Mutating a nanobody against a Sphingobacterium peptidase S24/S26A/S26B/S26C domain-containing protein

Target sequence: MLKLTTTPSKSNVKAKCHYFEAQGNSMNNGKIYNAITDGMVLQCSEVPKDEWSAKIPELIAFSCVFMMYDGDIILKSVYYVSQDCKTITLRSLNSNKKEYPDFEIELANVRTVYIVDKRVI

Starting nanobody, numbered sequentially along the chain: QVQLQESGGGLVQAGGSLRLSCAASGSIDSIYYMGWYRQAPGKEREFVAAILRDGSIYYADSVKGRFTISRDNAKNTVYLQMNSLKPEDTAVYYCAVVDEDELDILYWGQGTQVTVSS

A model of the two together, with the target as the first chain:
Amino acid sequence: MLKLTTTPSKSNVKAKCHYFEAQGNSMNNGKIYNAITDGMVLQCSEVPKDEWSAKIPELIAFSCVFMMYDGDIILKSVYYVSQDCKTITLRSLNSNKKEYPDFEIELANVRTVYIVDKRVI
Amino acid sequence: QVQLQESGGGLVQAGGSLRLSCAASGSIDSIYYMGWYRQAPGKEREFVAAILRDGSIYYADSVKGRFTISRDNAKNTVYLQMNSLKPEDTAVYYCAVVDEDELDILYWGQGTQVTVSS
């Protein structure tokens, strides 16, 4: 589960930096320099909705935060984007596929997309 | 460790063509993602094209119809055929790869300069 925070950029009041706190172990791959561990703070950038069709396919292989209309907030890596850009297959960095299986989301059910820029602790 | 080497850059007149190559070597088990990015002076690095292991292909809108990405899995090499080049395509072009088992970790090449004169 993620918690949203917002901190203005020092260099530009127009820049939007969003901060999320990671919860749980789905993104913990056990590797020191790229694991996302429970309690880790993530600096994220919003992808404007009018740019989704161009930008969502560019997010393949990167960690993203998806805020769903039903209230869910999902942190996962983008594994695949359908050619019509209507569905996204999400993968956890944790390799335990029984506990953290891949799953699809429909982009129509997504309110907001963020790119994880860096881990901040 | 994975090593990437781009080649094929150069100076070309507007309307011309170049073909970039990027060979991956080293200890990598399964290359899932091979892509091209570019960075013009004073700008952020931007996505150009990517090809997945299953053959799925993605392009930035600015290059669709002009650029073609392909890969040779036997050589662990990705190619970018760039046609109808414009001065706006001038940049350092970088290849990037991702191992199936290490999502979120991009291995980057050194870059190759492409300069398109008007």

All structures and binding outcomes here are predictions from modelled complexes, not measurements.

Step 1. The variant with S56→T and Y58→L, both in CDR2, shows a predicted loss in affinity against the starting design, which remains the baseline. Nanobody Y58 rests on target P57 and I60 and hydrogen bonds to the backbone of target V81. Leucine keeps only the I60 contact. Position 56 just grazes target Y80 and Q83 with either side chain, so the missing tyrosine is the likelier cause.

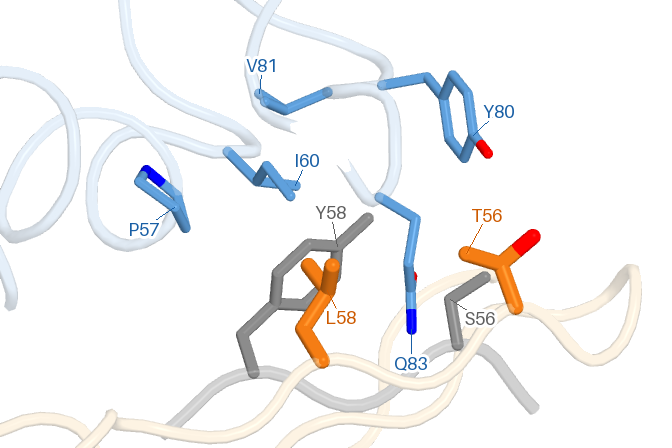
Y58→L and S56→T near target P57, I60, Y80, V81 and Q83, with old side chains in gray, new ones in orange and target residues in blue. In every panel, a dashed line is a polar contact in that particular model; the text goes by what most predictions agree on, which may be fewer bonds.

Step 2. Introducing Y32→H and Y33→A in CDR1 is expected to lower binding sharply. In the baseline both tyrosines lean on target I60, and Y32 also lies against target Y79 and hydrogen bonds to its backbone. The variant has no reliable modelled pose. Shrinking both residues plausibly removes too much surface, but their shares can't be separated.

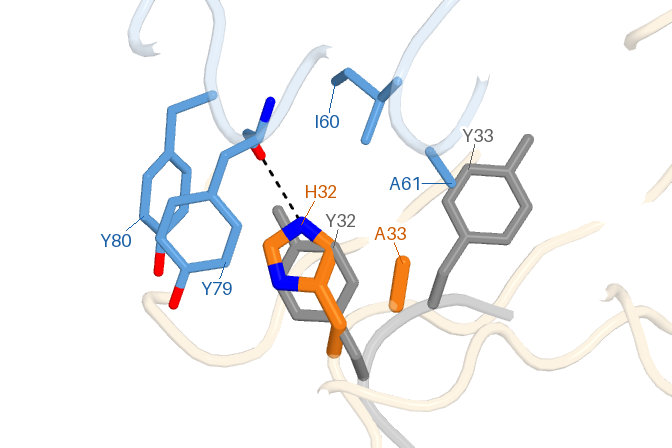
Y32→H and Y33→A beside target I60, A61, Y79 and Y80.

Step 3. The predicted effect of Y32→L with D104→V is a large reduction in binding, and the complex cannot be modelled with confidence. D104, in CDR3, makes a backbone-to-backbone hydrogen bond with target A61, hydrogen bonds to S63, touches F62 and L93, and forms a salt bridge with R119. Valine can't supply the polar side-chain contacts, and leucine lacks the hydroxyl of Y32. Either loss could matter.

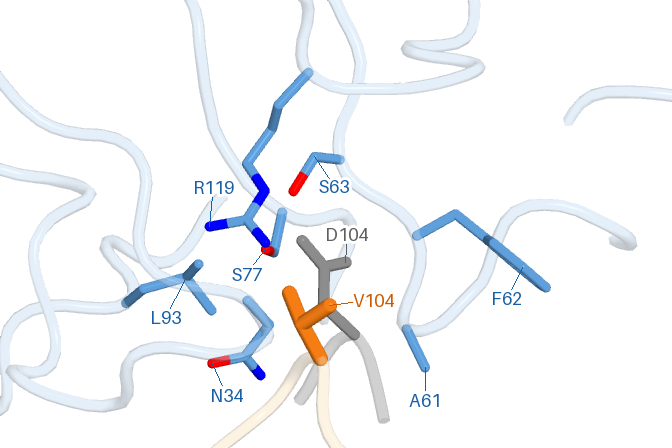
D104→V among target N34, A61, F62, S63, S77, L93 and R119.

Step 4. Once D101→E is introduced in CDR3, the modelled interaction persists essentially unaltered. Both acids only brush target K31, so the extra methylene seems to have little to work with. The baseline keeps D101.

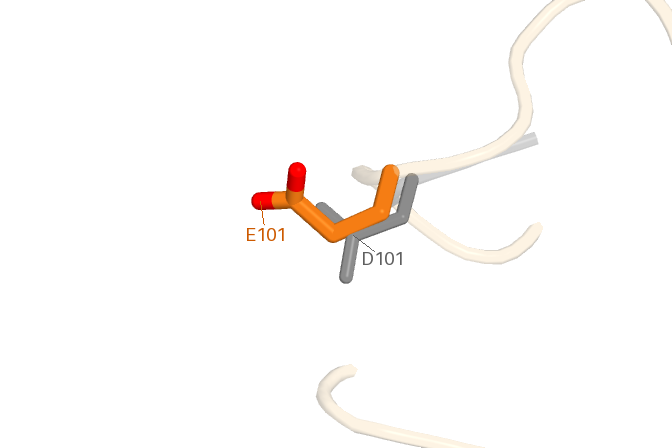
D101→E, with no target residue close enough to be drawn.

Step 5. In the I57→A variant, the predicted bond with the target is stronger than in the baseline. This CDR2 position makes only marginal contact with target Q83 before and after, so the contacts don't explain the gain. A57 is carried forward.

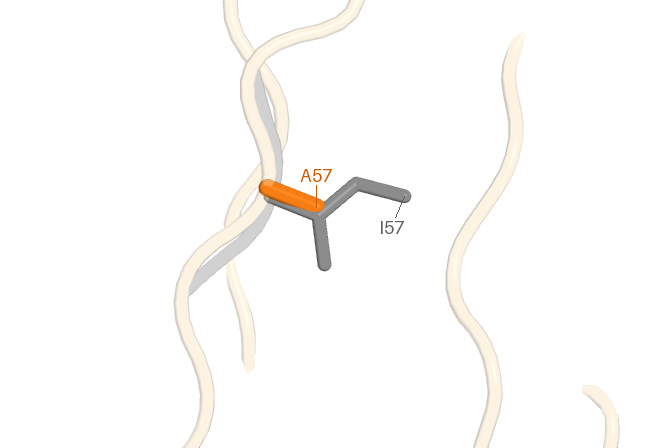
I57→A, with no target residue near enough to appear.

Step 6. Variant E102→D gives no real change in computed affinity. Either acid at this CDR3 position forms a salt bridge with target K31 and a hydrogen bond with the target's Y33. The loop apparently accommodates both lengths, and E102 stays.

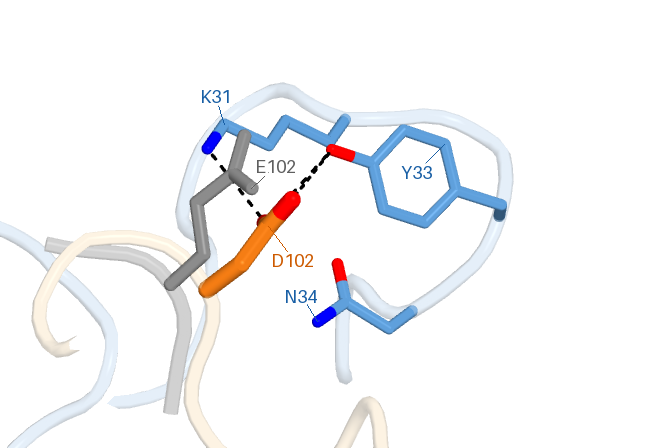
E102→D next to target K31, Y33 and N34.

Step 7. Introducing Y32→M and D104→S is predicted to cut binding severely, and no dependable pose emerges. Methionine has neither the ring nor the hydroxyl that tyrosine offers target Y79. Serine can hydrogen bond, but it has no charge to pair with target R119. With both changed at once, neither can be singled out, and both are dropped.

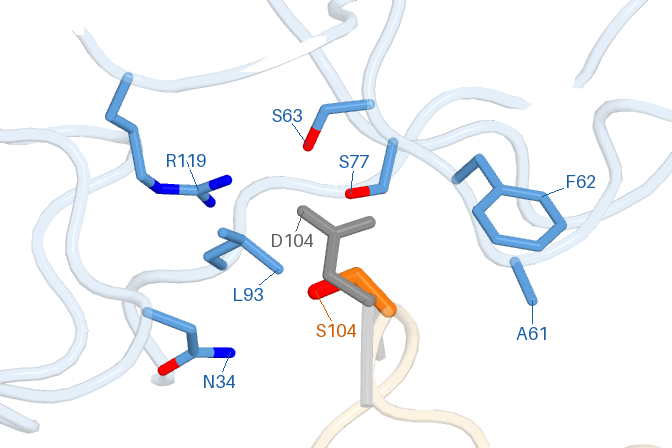
D104→S overlaid on the baseline pose, with target N34, A61, F62, S63, S77, L93 and R119.

Step 8. The effect of Y32→L with L106→Y, judged against the baseline, is a reduction in predicted binding. L32 still touches target Y79 but loses the hydrogen bond to its backbone. In CDR3, Y106 keeps leucine's contact with target F62, adds A61 and hydrogen bonds to the I60 backbone, while nanobody E100 settles against Y79. Since position 106 gains contacts, the cost more likely lies at 32. The pair is not kept.

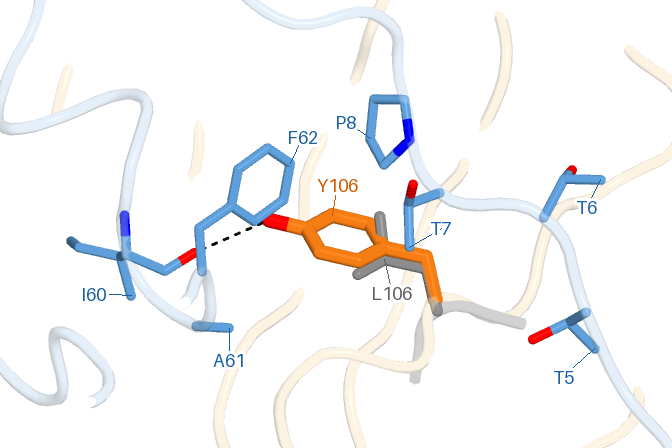
L106→Y with target T5, T6, T7, P8, I60, A61 and F62.

Step 9. Once S56→G and L103→Y are introduced, the computed interaction weakens greatly. L103, in CDR3, sits on target S77 and R91 and hydrogen bonds to N34 through its backbone. Tyrosine adds contacts with target A61 and Y79 and a hydrogen bond to the V78 backbone, but gives up the N34 bond. Its neighbours suffer too: nanobody V98 leaves A61, and D104 loses its A61 backbone bond and its F62 contact. Accommodating the hydroxyl may pull the loop out of place. G56 loses only a faint touch on target Y80, though it could also loosen CDR2.

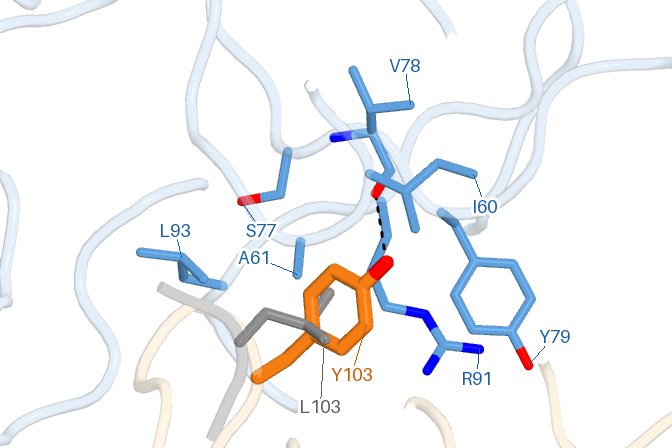
L103→Y with target I60, A61, S77, V78, Y79, R91 and L93.

Step 10. In the variant with Y32→R and E100→V, the predicted bond with the target is far weaker than in the baseline, with no trustworthy pose. E100, in CDR3, hydrogen bonds to target Y79 and forms a salt bridge with R91, and a valine side chain can do neither. Arginine meanwhile puts a flexible, charged chain where a ring met Y79. Disturbing both partners of Y79 is probably too much.

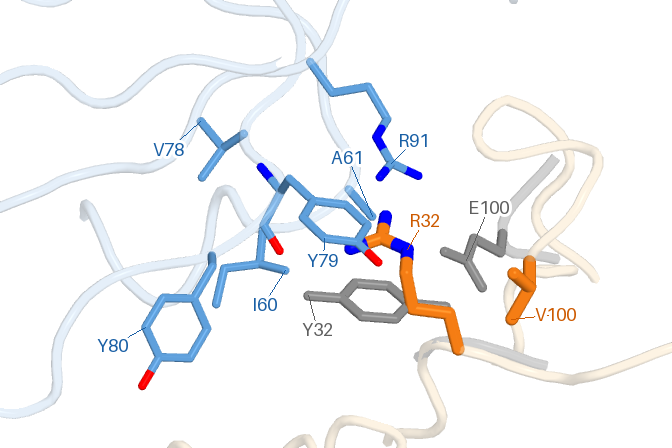
Y32→R and E100→V overlaid on the baseline pose, with target I60, A61, V78, Y79, Y80 and R91.

Step 11. The variant with L103→F and L106→F shows a predicted gain in affinity. F103 trades target R91 for A61 and Y79, stays on S77 and, unlike the tyrosine in step 9, preserves the backbone bond to N34. F106 covers target A61 as well as F62. Elsewhere, nanobody L52 picks up target I60, and D104 slips off L93. The rings appear to cover this largely nonpolar surface better than leucines, with no hydroxyl to satisfy. Both join the baseline and share the credit.

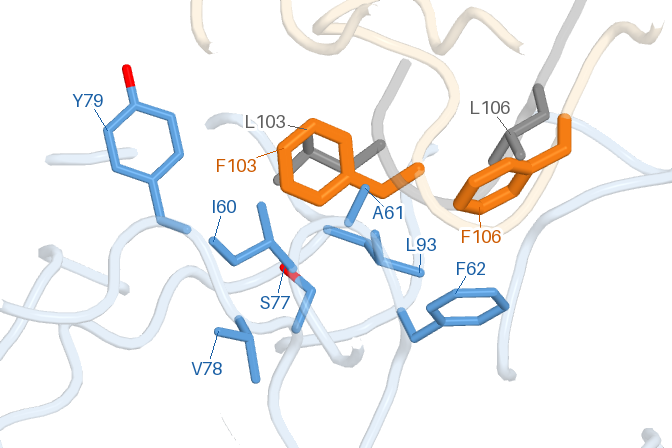
L103→F and L106→F against target I60, A61, F62, S77, V78, Y79 and L93.

Step 12. Introducing Y58→M is expected to lower binding. Methionine still reaches target P57 and I60 but loses both the packing on V81 and the hydrogen bond to its backbone. Nanobody D104 also loses target F62 and its bond to the S63 backbone. This lone mutation supports the reading of step 1: hydrophobic bulk seems insufficient at 58 without tyrosine's reach and hydroxyl. Y58 stays.

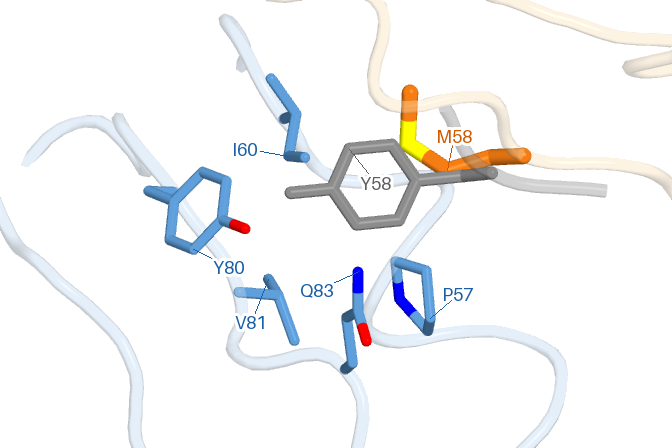
Y58→M near target P57, I60, Y80, V81 and Q83.

Step 13. The predicted effect of D104→S with I105→H is an improvement in binding. Serine gives up the salt bridge to target R119 and the contacts with F62 and S63, but hydrogen bonds to the A61 backbone and touches L93. H105 stays on the target's Y33 and lets go of N34. Nanobody F103 now extends to target V78 and L93, so a smaller neighbour may let that ring seat better, though neither mutation is tested alone. The result also suggests that step 7 reflects Y32→M or the different CDR3 around the serine. Both mutations are carried forward.

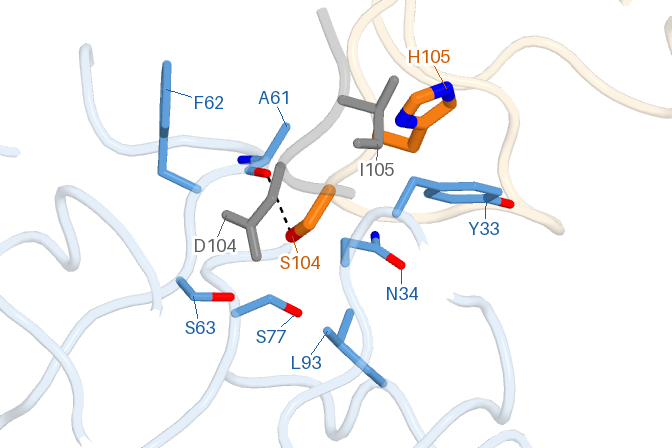
D104→S and I105→H with target Y33, N34, A61, F62, S63, S77 and L93.

Step 14. Once F103→L and F106→L are introduced, the modelled interaction weakens. L103 returns to target S77 and R91, leaving A61, V78, Y79 and L93, and L106 touches only F62. Nanobody S104 gains hydrogen bonds to target S63 and a backbone-to-backbone bond with A61, yet these don't compensate. Ring packing seems to be worth more here than the extra polar contacts, and the phenylalanines stay.

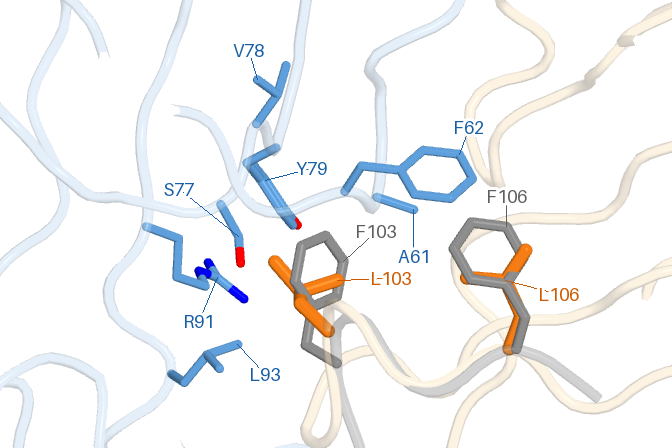
F103→L and F106→L with target A61, F62, S77, V78, Y79, R91 and L93.

Step 15. In the variant with S56→Q and F103→R, the predicted bond with the target is much weaker than in the baseline. Q56 gains packing on target Y80 and Q83 and a hydrogen bond to Y80. R103 keeps the N34 bond and L93 contact and hydrogen bonds to the target's S92 backbone, but it abandons the rest of the ring's site and lands near positively charged R91 and K97. Nanobody E102 regains a salt bridge with target K31, while the nanobody's Y33 loses A61 and S104 loses L93. Repulsion and lost packing at 103 are the likeliest explanation.

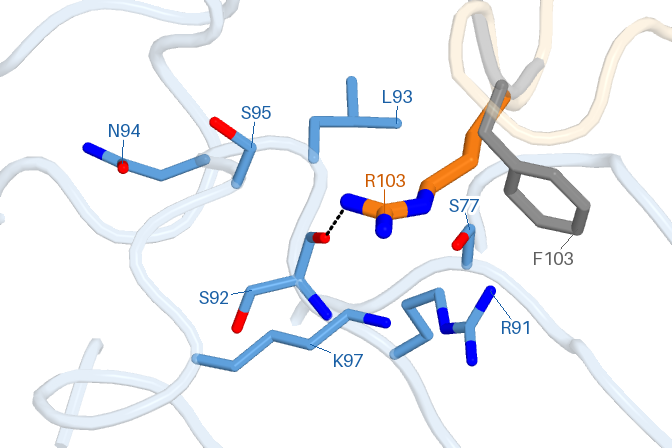
F103→R with target S77, R91, S92, L93, N94, S95 and K97.

Step 16. The variant with Y32→W and D54→N shows about the same computed affinity as the baseline. Tryptophan reproduces both the packing on target Y79 and the hydrogen bond to its backbone, presumably through the indole NH. Position 54, in CDR2, only skims target Y80 either way, and nanobody F103 adds a contact with R91. The mutations are tolerated but not adopted.

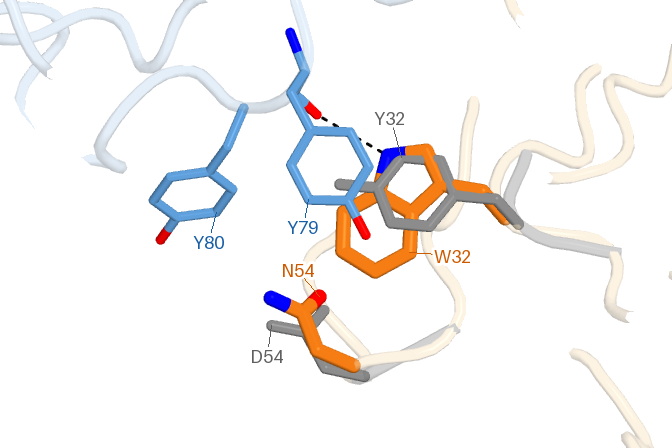
Y32→W and D54→N beside target Y79 and Y80.

Step 17. Introducing D54→F and E100→K is predicted to lower binding drastically, leaving no credible pose. Lysine puts a positive charge where glutamate paired with target R91 and hydrogen bonded to Y79. That reversal is the obvious suspect, although a bulky ring at 54, on the fringe near target Y80, could contribute. The baseline is unchanged.

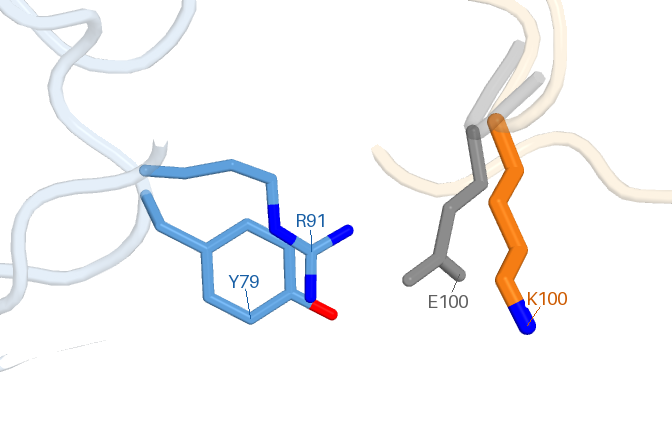
E100→K overlaid on the baseline pose, with target Y79 and R91.

The best design overall comes from step 13 and carries I57→A, L103→F, D104→S, I105→H and L106→F. It has a confidently modelled interface and is predicted to bind far better than the starting nanobody.

Final sequence: QVQLQESGGGLVQAGGSLRLSCAASGSIDSIYYMGWYRQAPGKEREFVAAILRDGSAYYADSVKGRFTISRDNAKNTVYLQMNSLKPEDTAVYYCAVVDEDEFSHFYWGQGTQVTVSS

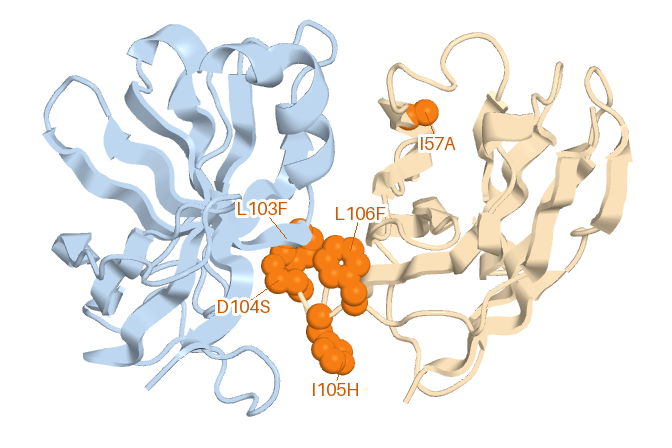
The whole final complex, with the target in pale blue, the nanobody in pale orange and side chains that differ from the start as orange spheres.

For this target, the predictions favor large rings that can donate a hydrogen bond to exposed backbone: tyrosine or tryptophan at nanobody position 32 for target Y79, and tyrosine at 58 for target V81. They favor the phenylalanine pair at 103 and 106, which covers target A61, F62, S77, V78, Y79 and L93, with the backbone bond from 103 to target N34 intact. Glutamate at 100 suits target R91 and Y79, and the nanobody's Y33 covers target I60 and A61, though neither is tested alone. Serine at 104 with histidine at 105 is preferred even at the cost of a salt bridge, and alanine at 57 helps for reasons the contacts don't reveal. Either acid serves at 101 and 102.

The predictions argue against aliphatic replacements at 32 or 58, histidine or arginine at 32, tyrosine at 103, and positive charge at 100 or 103 near target R91, with the caveat that most of these come from paired mutations. They also caution against adding hydrogen bonds at the expense of well-seated rings.